User: Here is the target, an ABM domain-containing protein from Thermotogae: MYVAVMRYHFREESLERACRIWKEAVLERATGREGFIRAFIMTANGGKALAVGMWEDKRYADEFMKTGVFKELLSDFTDMMVANPEHEAYEMKFSSEKY

And the starting nanobody: QVQLQESGGGLVQAGGSLRLSCAASGNISNIISMGWYRQAPGKERELVASITSRNIEIYADSVKGRFTISRDNAKNTVYLQMNSLKPEDTAVYYCAAKELVSLDPETGHLDLNIYWGQGTQVTVSS

The predicted pose of the binder on its target:
Amino acid sequence: MYVAVMRYHFREESLERACRIWKEAVLERATGREGFIRAFIMTANGGKALAVGMWEDKRYADEFMKTGVFKELLSDFTDMMVANPEHEAYEMKFSSEKY
Amino acid sequence: QVQLQESGGGLVQAGGSLRLSCAASGNISNIISMGWYRQAPGKERELVASITSRNIEIYADSVKGRFTISRDNAKNTVYLQMNSLKPEDTAVYYCAAKELVSLDPETGHLDLNIYWGQGTQVTVSS
């Protein structure tokens, strides 16, 4: 199982709005796609956000990326971010939920 | 390169209105955001309002409800309607445009060029 993580650095006053944009761009467009498992975004003090996408296989995540969703999303965020995000990818080893 | 031409500044009494314009020309196909910054004497330049190519609008808290940003895509022009002006709005207003140079979809890294206008003075008398 492929897990993509994006760490965002938002202006504090933009954090709530950025999460709504992420929801509309990512959650609503990824839900129901082949190989999609789940996604969520978490926030912390200081404008921090951590967005997680979980896919059965990297190829399904790559197909979603080809739709241009992240180009649009990052362009929408351009005046909301104080720094570029950091991306990491993981393989799920153990989970309390079965996949 | 991108050139920005500002207009519409001036002197106005408190409670009055002004409309700023910023026309972009040159290689503008990759502009993803345009907006306005301001700098008062002795202060740092601050974002006032911006609009992205997908119409995401941002306002500084100090101007919300009084200022409105808009865009005319046919003219490549951004407008700032400034209503209910206060003396503390007195500053040089700079148009800015962000050009997307590259985006790495794997890392989410945006590489940008930022272009600035020459600035236009807005003075609000009490």

Where does it sit?

Expert: The modelled site is mostly helical, centred on target residues 70 to 80, with neighbouring loops and strands. Numbering is sequential along each chain, not by an antibody scheme. Nothing here is measured: all structures and outcomes are computed predictions.

User: Binder Arg54, in CDR2, forms salt bridges with target Glu72 and Asp76. What does R54L do?

Expert: It is expected to hurt badly. Leucine still touches both acids but cannot pair with their charges, which probably explains the loss.

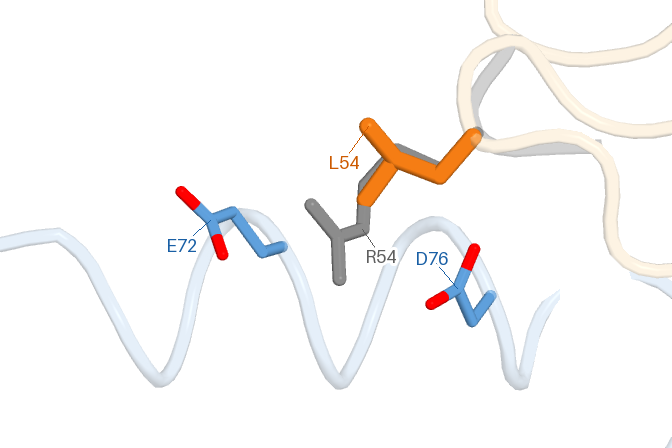
R54L beside target Glu72 and Asp76, with the old side chain gray, the new one orange and target residues blue. The close-ups each come from a single predicted structure, whose polar contacts are dashed; the text counts only contacts that most of the models share.

User: What about I32S + S33R + I56S + L112M? In CDR1, Ile32 touches target Ser75 and Thr78, and Ser33 hydrogen-bonds to Asp79. Ile56 meets target Asp76, and Leu112 grazes Thr78.

Expert: This design is far less likely to bind, by the model, and has no reliable pose. Shrinking both isoleucines may cost packing, but no edit can be singled out.

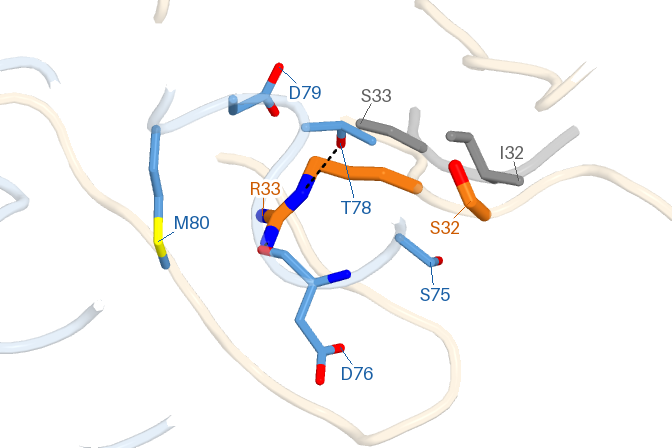
I32S and S33R near target Ser75, Thr78 and Asp79.

User: Ser50, in CDR2, hydrogen-bonds to target Asp79. How does S50Y fare?

Expert: It is about level by the score, so the parent sequence stays. The pose shifts: tyrosine bonds to the backbone of target Asp76 and touches Thr78 and Asp79. Binder Ser33 switches from Asp79 to Thr78, and Arg54 loses its Glu72 salt bridge. Gains and losses seem to cancel.

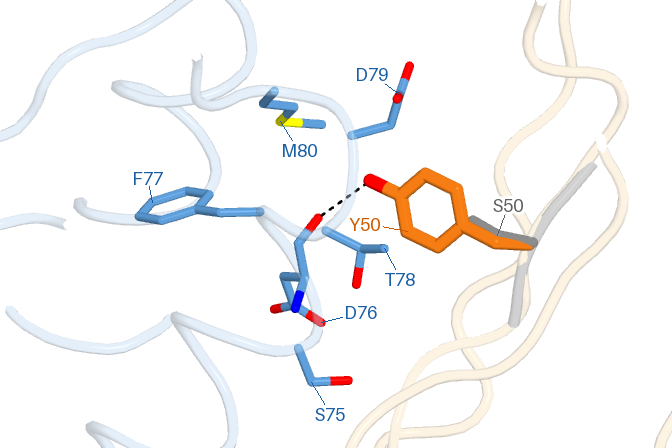
S50Y near target Asp76, Thr78 and Asp79, with the old binder laid onto the new pose.

User: And I32T + I56K + E57Y + G108S? The isoleucines touch target Ser75, Thr78 and Asp76, Glu57 has a backbone hydrogen bond to Arg17, and Gly108 skims Asn84 and Pro85.

Expert: The combination is inferior by the score. Lys56 and Tyr57 keep the old contacts and Ser108 reaches target Met6, but Thr32 hardly touches its partners, and binder Lys98 loses its bond to the Thr78 backbone. A looser hold around Thr78 may be responsible.

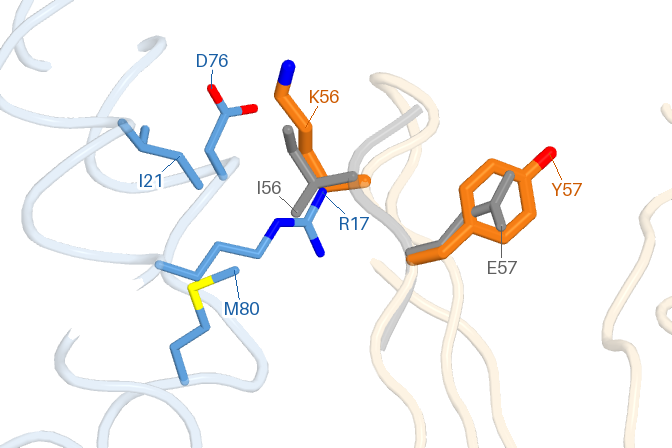
I56K and E57Y near target Arg17 and Asp76.

User: Take S33M + L110N. Ser33 bonds to target Asp79, while Leu110, in CDR3, rests against Leu74 and makes a backbone hydrogen bond to Asn84.

Expert: The pair is expected to hurt. Met33 touches target Thr78 but gives up the Asp79 bond. Asn110 still meets Leu74 and Asn84, though a polar amide probably suits a leucine neighbour poorly. Either edit could be responsible.

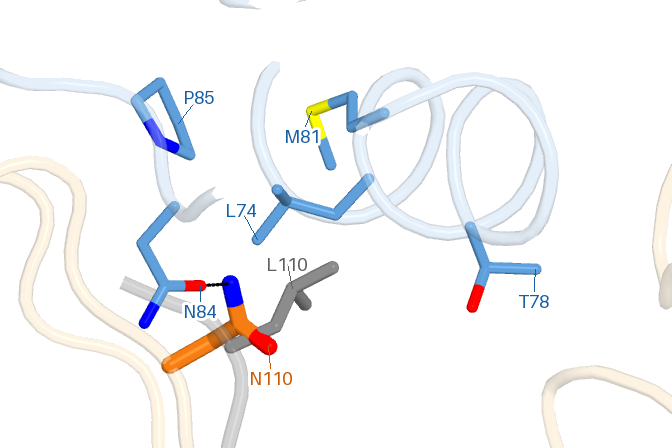
L110N near target Leu74 and Asn84.

User: Ile56 lies against target Asp76. What happens with I56H alone?

Expert: By the model, it is less likely to bind. Histidine adds a hydrogen bond to Asp76 and contact with target Ile21, so the contacts don't explain the decline.

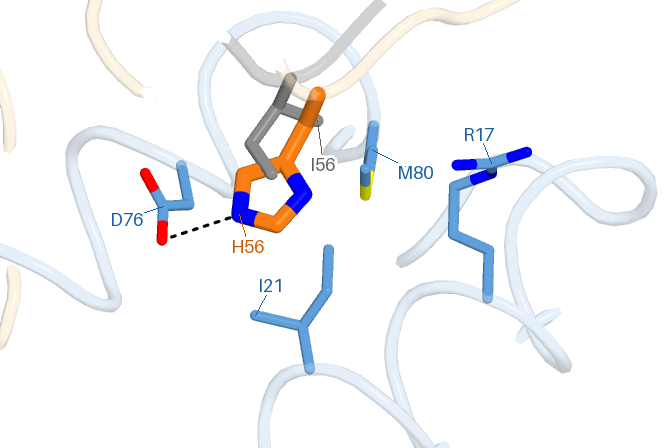
I56H near target Ile21 and Asp76.

User: How about G108W + L112S in CDR3? Gly108 only brushes target Asn84 and Pro85, as Leu112 does Thr78.

Expert: Little change is expected, and neither edit is kept. Tryptophan covers target Met6, Met65, Phe70 and His87, also hydrogen-bonding to the histidine, while Ser112 makes no lasting contact. This largely hydrophobic patch has room for a big side chain, though any benefit may be masked by L112S.

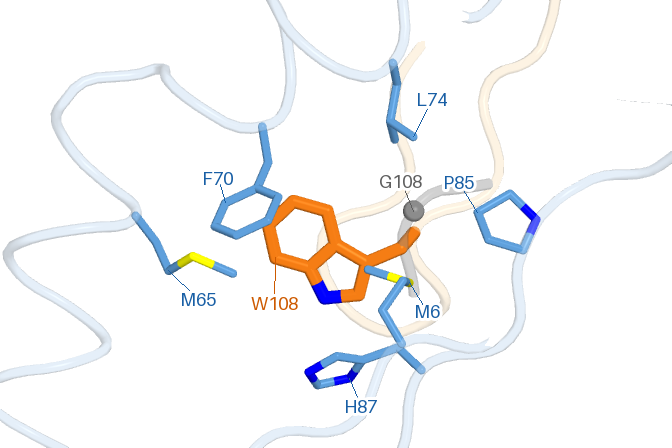
G108W near target Met6, Met65, Phe70 and His87.

User: Consider S33D + K98G. Ser33 bonds to target Asp79, and Lys98, in CDR3, forms a salt bridge with that acid and a hydrogen bond to the Thr78 backbone.

Expert: This is far inferior by the score, and the model cannot place the binder with confidence. Target Asp79 would lose its positive partner and face another acid, a plausible cause.

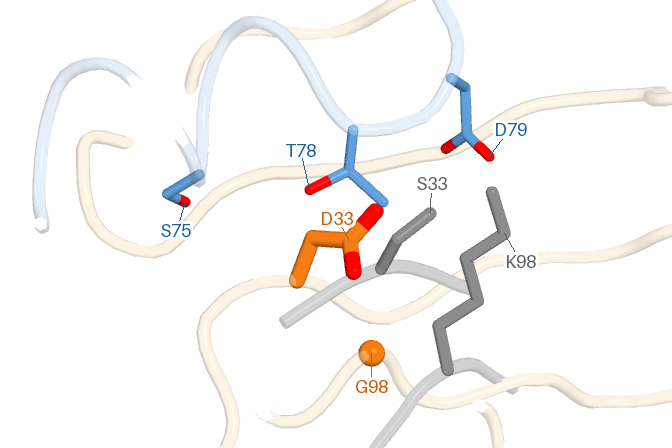
S33D and K98G near target Thr78 and Asp79.

User: And S33D + H109V? Ser33 again starts bonded to target Asp79, and His109 lightly touches Asn84.

Expert: It is expected to hurt greatly. Val109 remains peripheral, whereas Asp33 sits close to target Asp79, and binder Lys98 loses its Thr78 backbone bond. Repulsion between the acids is the likeliest reason, though S33D is not isolated.

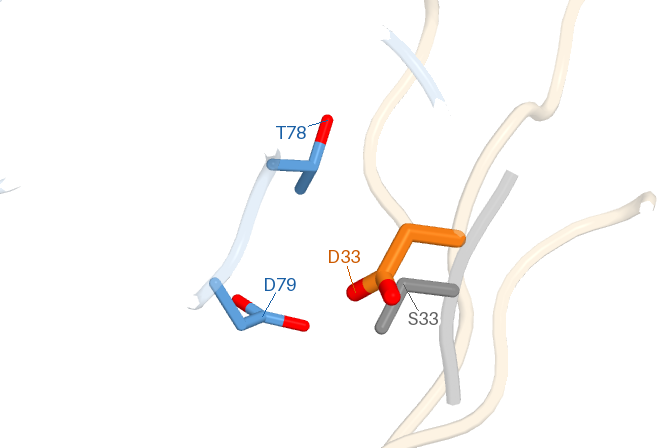
S33D near target Thr78 and Asp79.

User: What of I32T + R54Y? Ile32 contacts target Ser75 and Thr78, and Arg54 pairs with Glu72 and Asp76.

Expert: The design is much less likely to bind, by the model, and no dependable pose emerges. As with R54L, the charge facing two acids disappears, although Thr32 may contribute too.

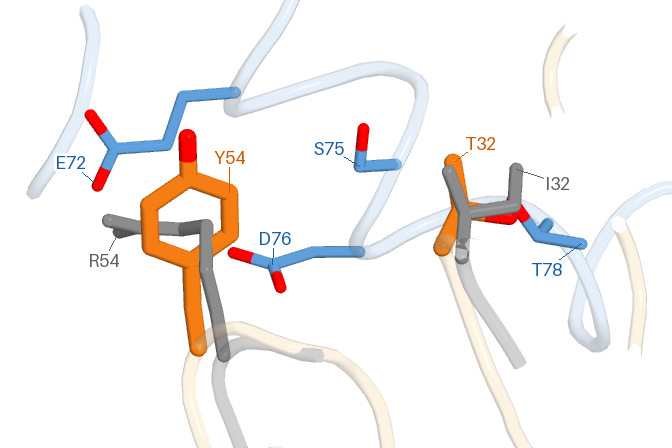
I32T and R54Y near target Glu72, Ser75, Asp76 and Thr78.

User: Leu110 touches target Leu74 and bonds through its backbone to Asn84. What does L110F do?

Expert: It is expected to help, and this becomes the parent sequence. Phenylalanine lies against target Leu74, Asn84 and Pro85. The backbone bond is gone, but the broader ring probably covers this partly nonpolar surface better.

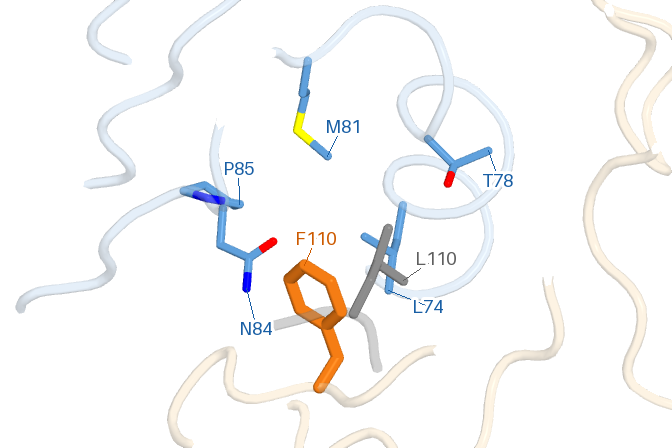
L110F near target Leu74, Asn84 and Pro85.

User: What about I56V, where isoleucine touches target Asp76?

Expert: The two are comparable by the score, so Ile56 stays. Valine keeps the contact, suggesting that the extra carbon matters little.

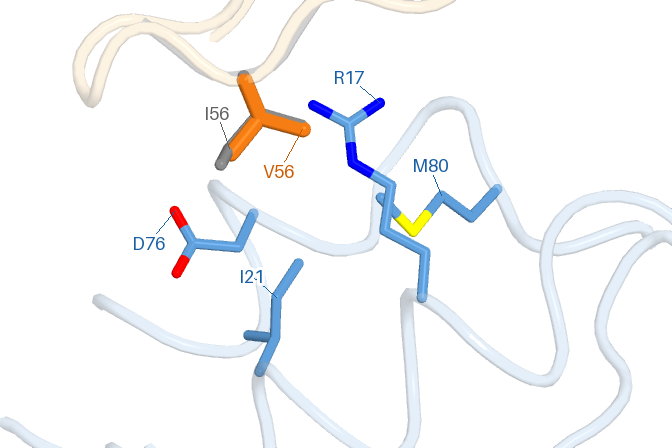
I56V near target Asp76.

User: Take N55D + I58V + L103F + G108L. Asn55 has no stable contact, Ile58 touches target Met80, Leu103 meets Phe70 and Lys71, and Gly108 now grazes Phe70 and His87.

Expert: The set is superior by the score, and all four edits enter the parent sequence. Leu108 fills the target patch of Met6, Met65, Phe70 and His87. Phe103 keeps the leucine's partners, Val58 adds Asp79, and Asp55 remains unengaged. Binder Phe110 trades Asn84 and Pro85 for Ser75, and binder Asp61 comes near the like-charged target Glu13. More hydrophobic burial may explain the gain, but tryptophan reached that patch with no net benefit, so Leu108 cannot take sole credit.

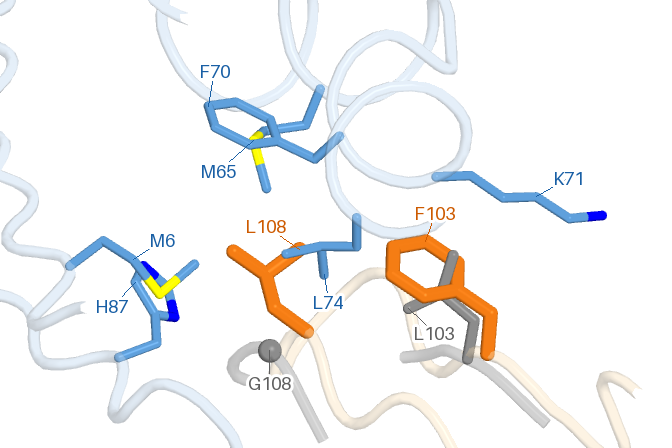
G108L and L103F near target Met6, Met65, Phe70, Lys71 and His87.

User: And S33H + R54K + K98L + T107Y? Ser33 and Lys98 hold target Asp79, Lys98 also bonds to Thr78, Arg54 pairs with Glu72 and Asp76, and Thr107 skims His87.

Expert: Together they are expected to hurt severely, and the pose is uncertain. Three partners of the target's acids change at once, so this cannot tell us whether lysine alone would serve at 54.

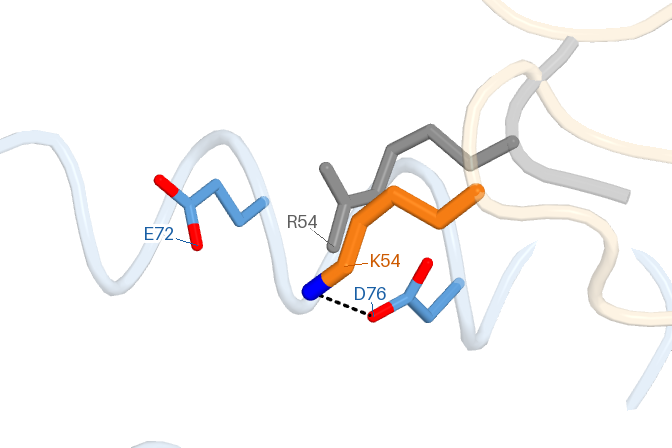
R54K near target Glu72 and Asp76.

User: How does I56V + K98R + L108I + F110Y fare? Ile56 meets target Asp76, Lys98 holds Thr78 and Asp79, Leu108 covers the Met6 patch, and Phe110 touches Leu74 and Ser75.

Expert: By the model, it is far less likely to bind. Arg98 keeps the salt bridge but loses the Thr78 backbone bond, Ile108 loses target Phe70, and Tyr110 loses Ser75. Val56 keeps its contact and was neutral earlier, so the other three are likelier causes. Similar chemistry apparently doesn't ensure a similar fit.

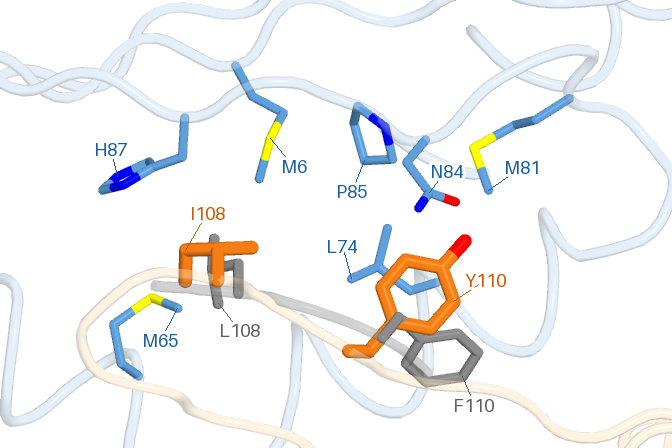
L108I and F110Y near target Met6, Met65, Leu74 and His87.

User: What about E106Q + L112P in CDR3? Glu106 brushes target Lys58 and His87, and Leu112 brushes Thr78.

Expert: This design is more likely to bind, by the model, and becomes the parent sequence. Both new residues touch only lightly, Gln106 at target Asp62, Met65 and His87, and Pro112 at Thr78. However, binder Phe103 gains Leu74, and Phe110 gains Thr78 and Met81. Proline may steady the loop, or glutamine may sit more comfortably near Asp62; their effects aren't separated.

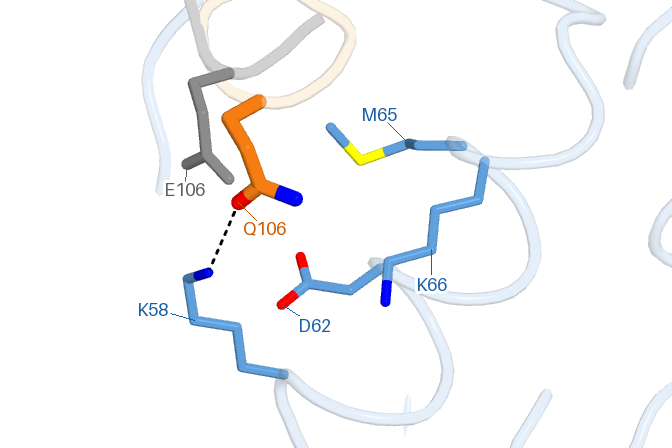
E106Q near target Lys58, Asp62 and Met65.

User: Asp111, in CDR3, touches and hydrogen-bonds to target Asn84. What does D111S do?

Expert: It is expected to make little difference and is not kept. Serine preserves the hydrogen bond, so the charge seems dispensable.

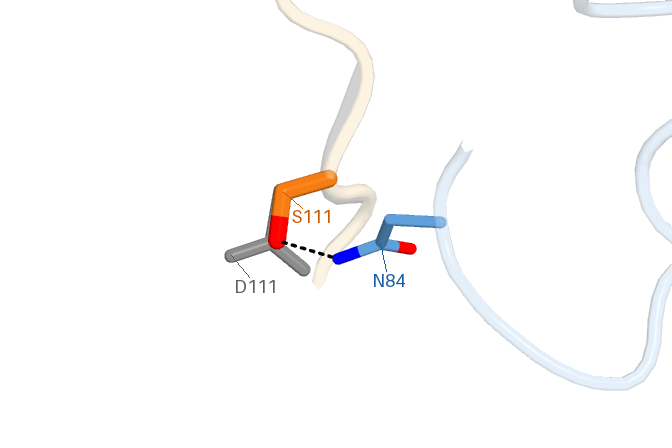
D111S beside target Asn84.

User: Which design is best overall?

Expert: The one carrying N55D + I58V + L103F + E106Q + G108L + L110F + L112P. It is far superior to the start by the score, with a confidently predicted interface: QVQLQESGGGLVQAGGSLRLSCAASGNISNIISMGWYRQAPGKERELVASITSRDIEVYADSVKGRFTISRDNAKNTVYLQMNSLKPEDTAVYYCAAKELVSFDPQTLHFDPNIYWGQGTQVTVSS

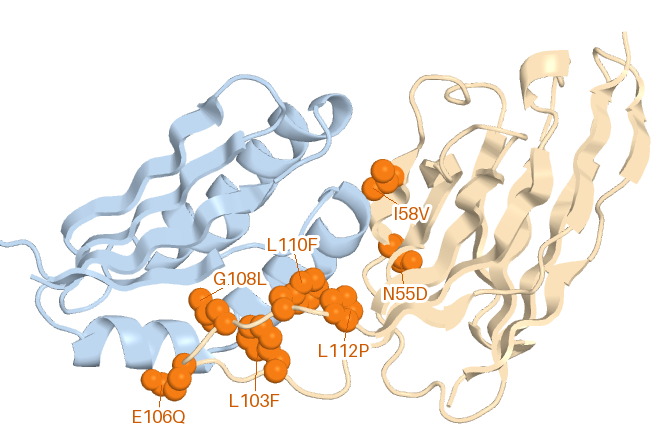
The final complex, with the target pale blue, the binder pale orange and side chains that differ from the start as orange spheres.

User: So what does this target want from a binder?

Expert: The predictions favor charged and polar partners for its acids: Arg54 facing target Glu72 and Asp76, and Lys98, Ser33 and Ser50 around Asp79, with Lys98 also bonding to the Thr78 backbone. Nearby, they favor aliphatic side chains, with Ile32 against target Ser75 and Thr78, and isoleucine or valine at 56.

They also favor hydrophobic coverage from CDR3: Phe110 across target Leu74, Met81 and Pro85, Phe103 against Phe70, Lys71 and Leu74, and Leu108 over Met6, Met65, Phe70 and His87. Of these, only Phe110 is supported by a single edit.

They argue against removing the charge at binder position 54, placing histidine at 56, or putting an acid beside target Asp79. Every design that replaces Ile32, Ser33 or Lys98 also fares worse, though always with other edits present.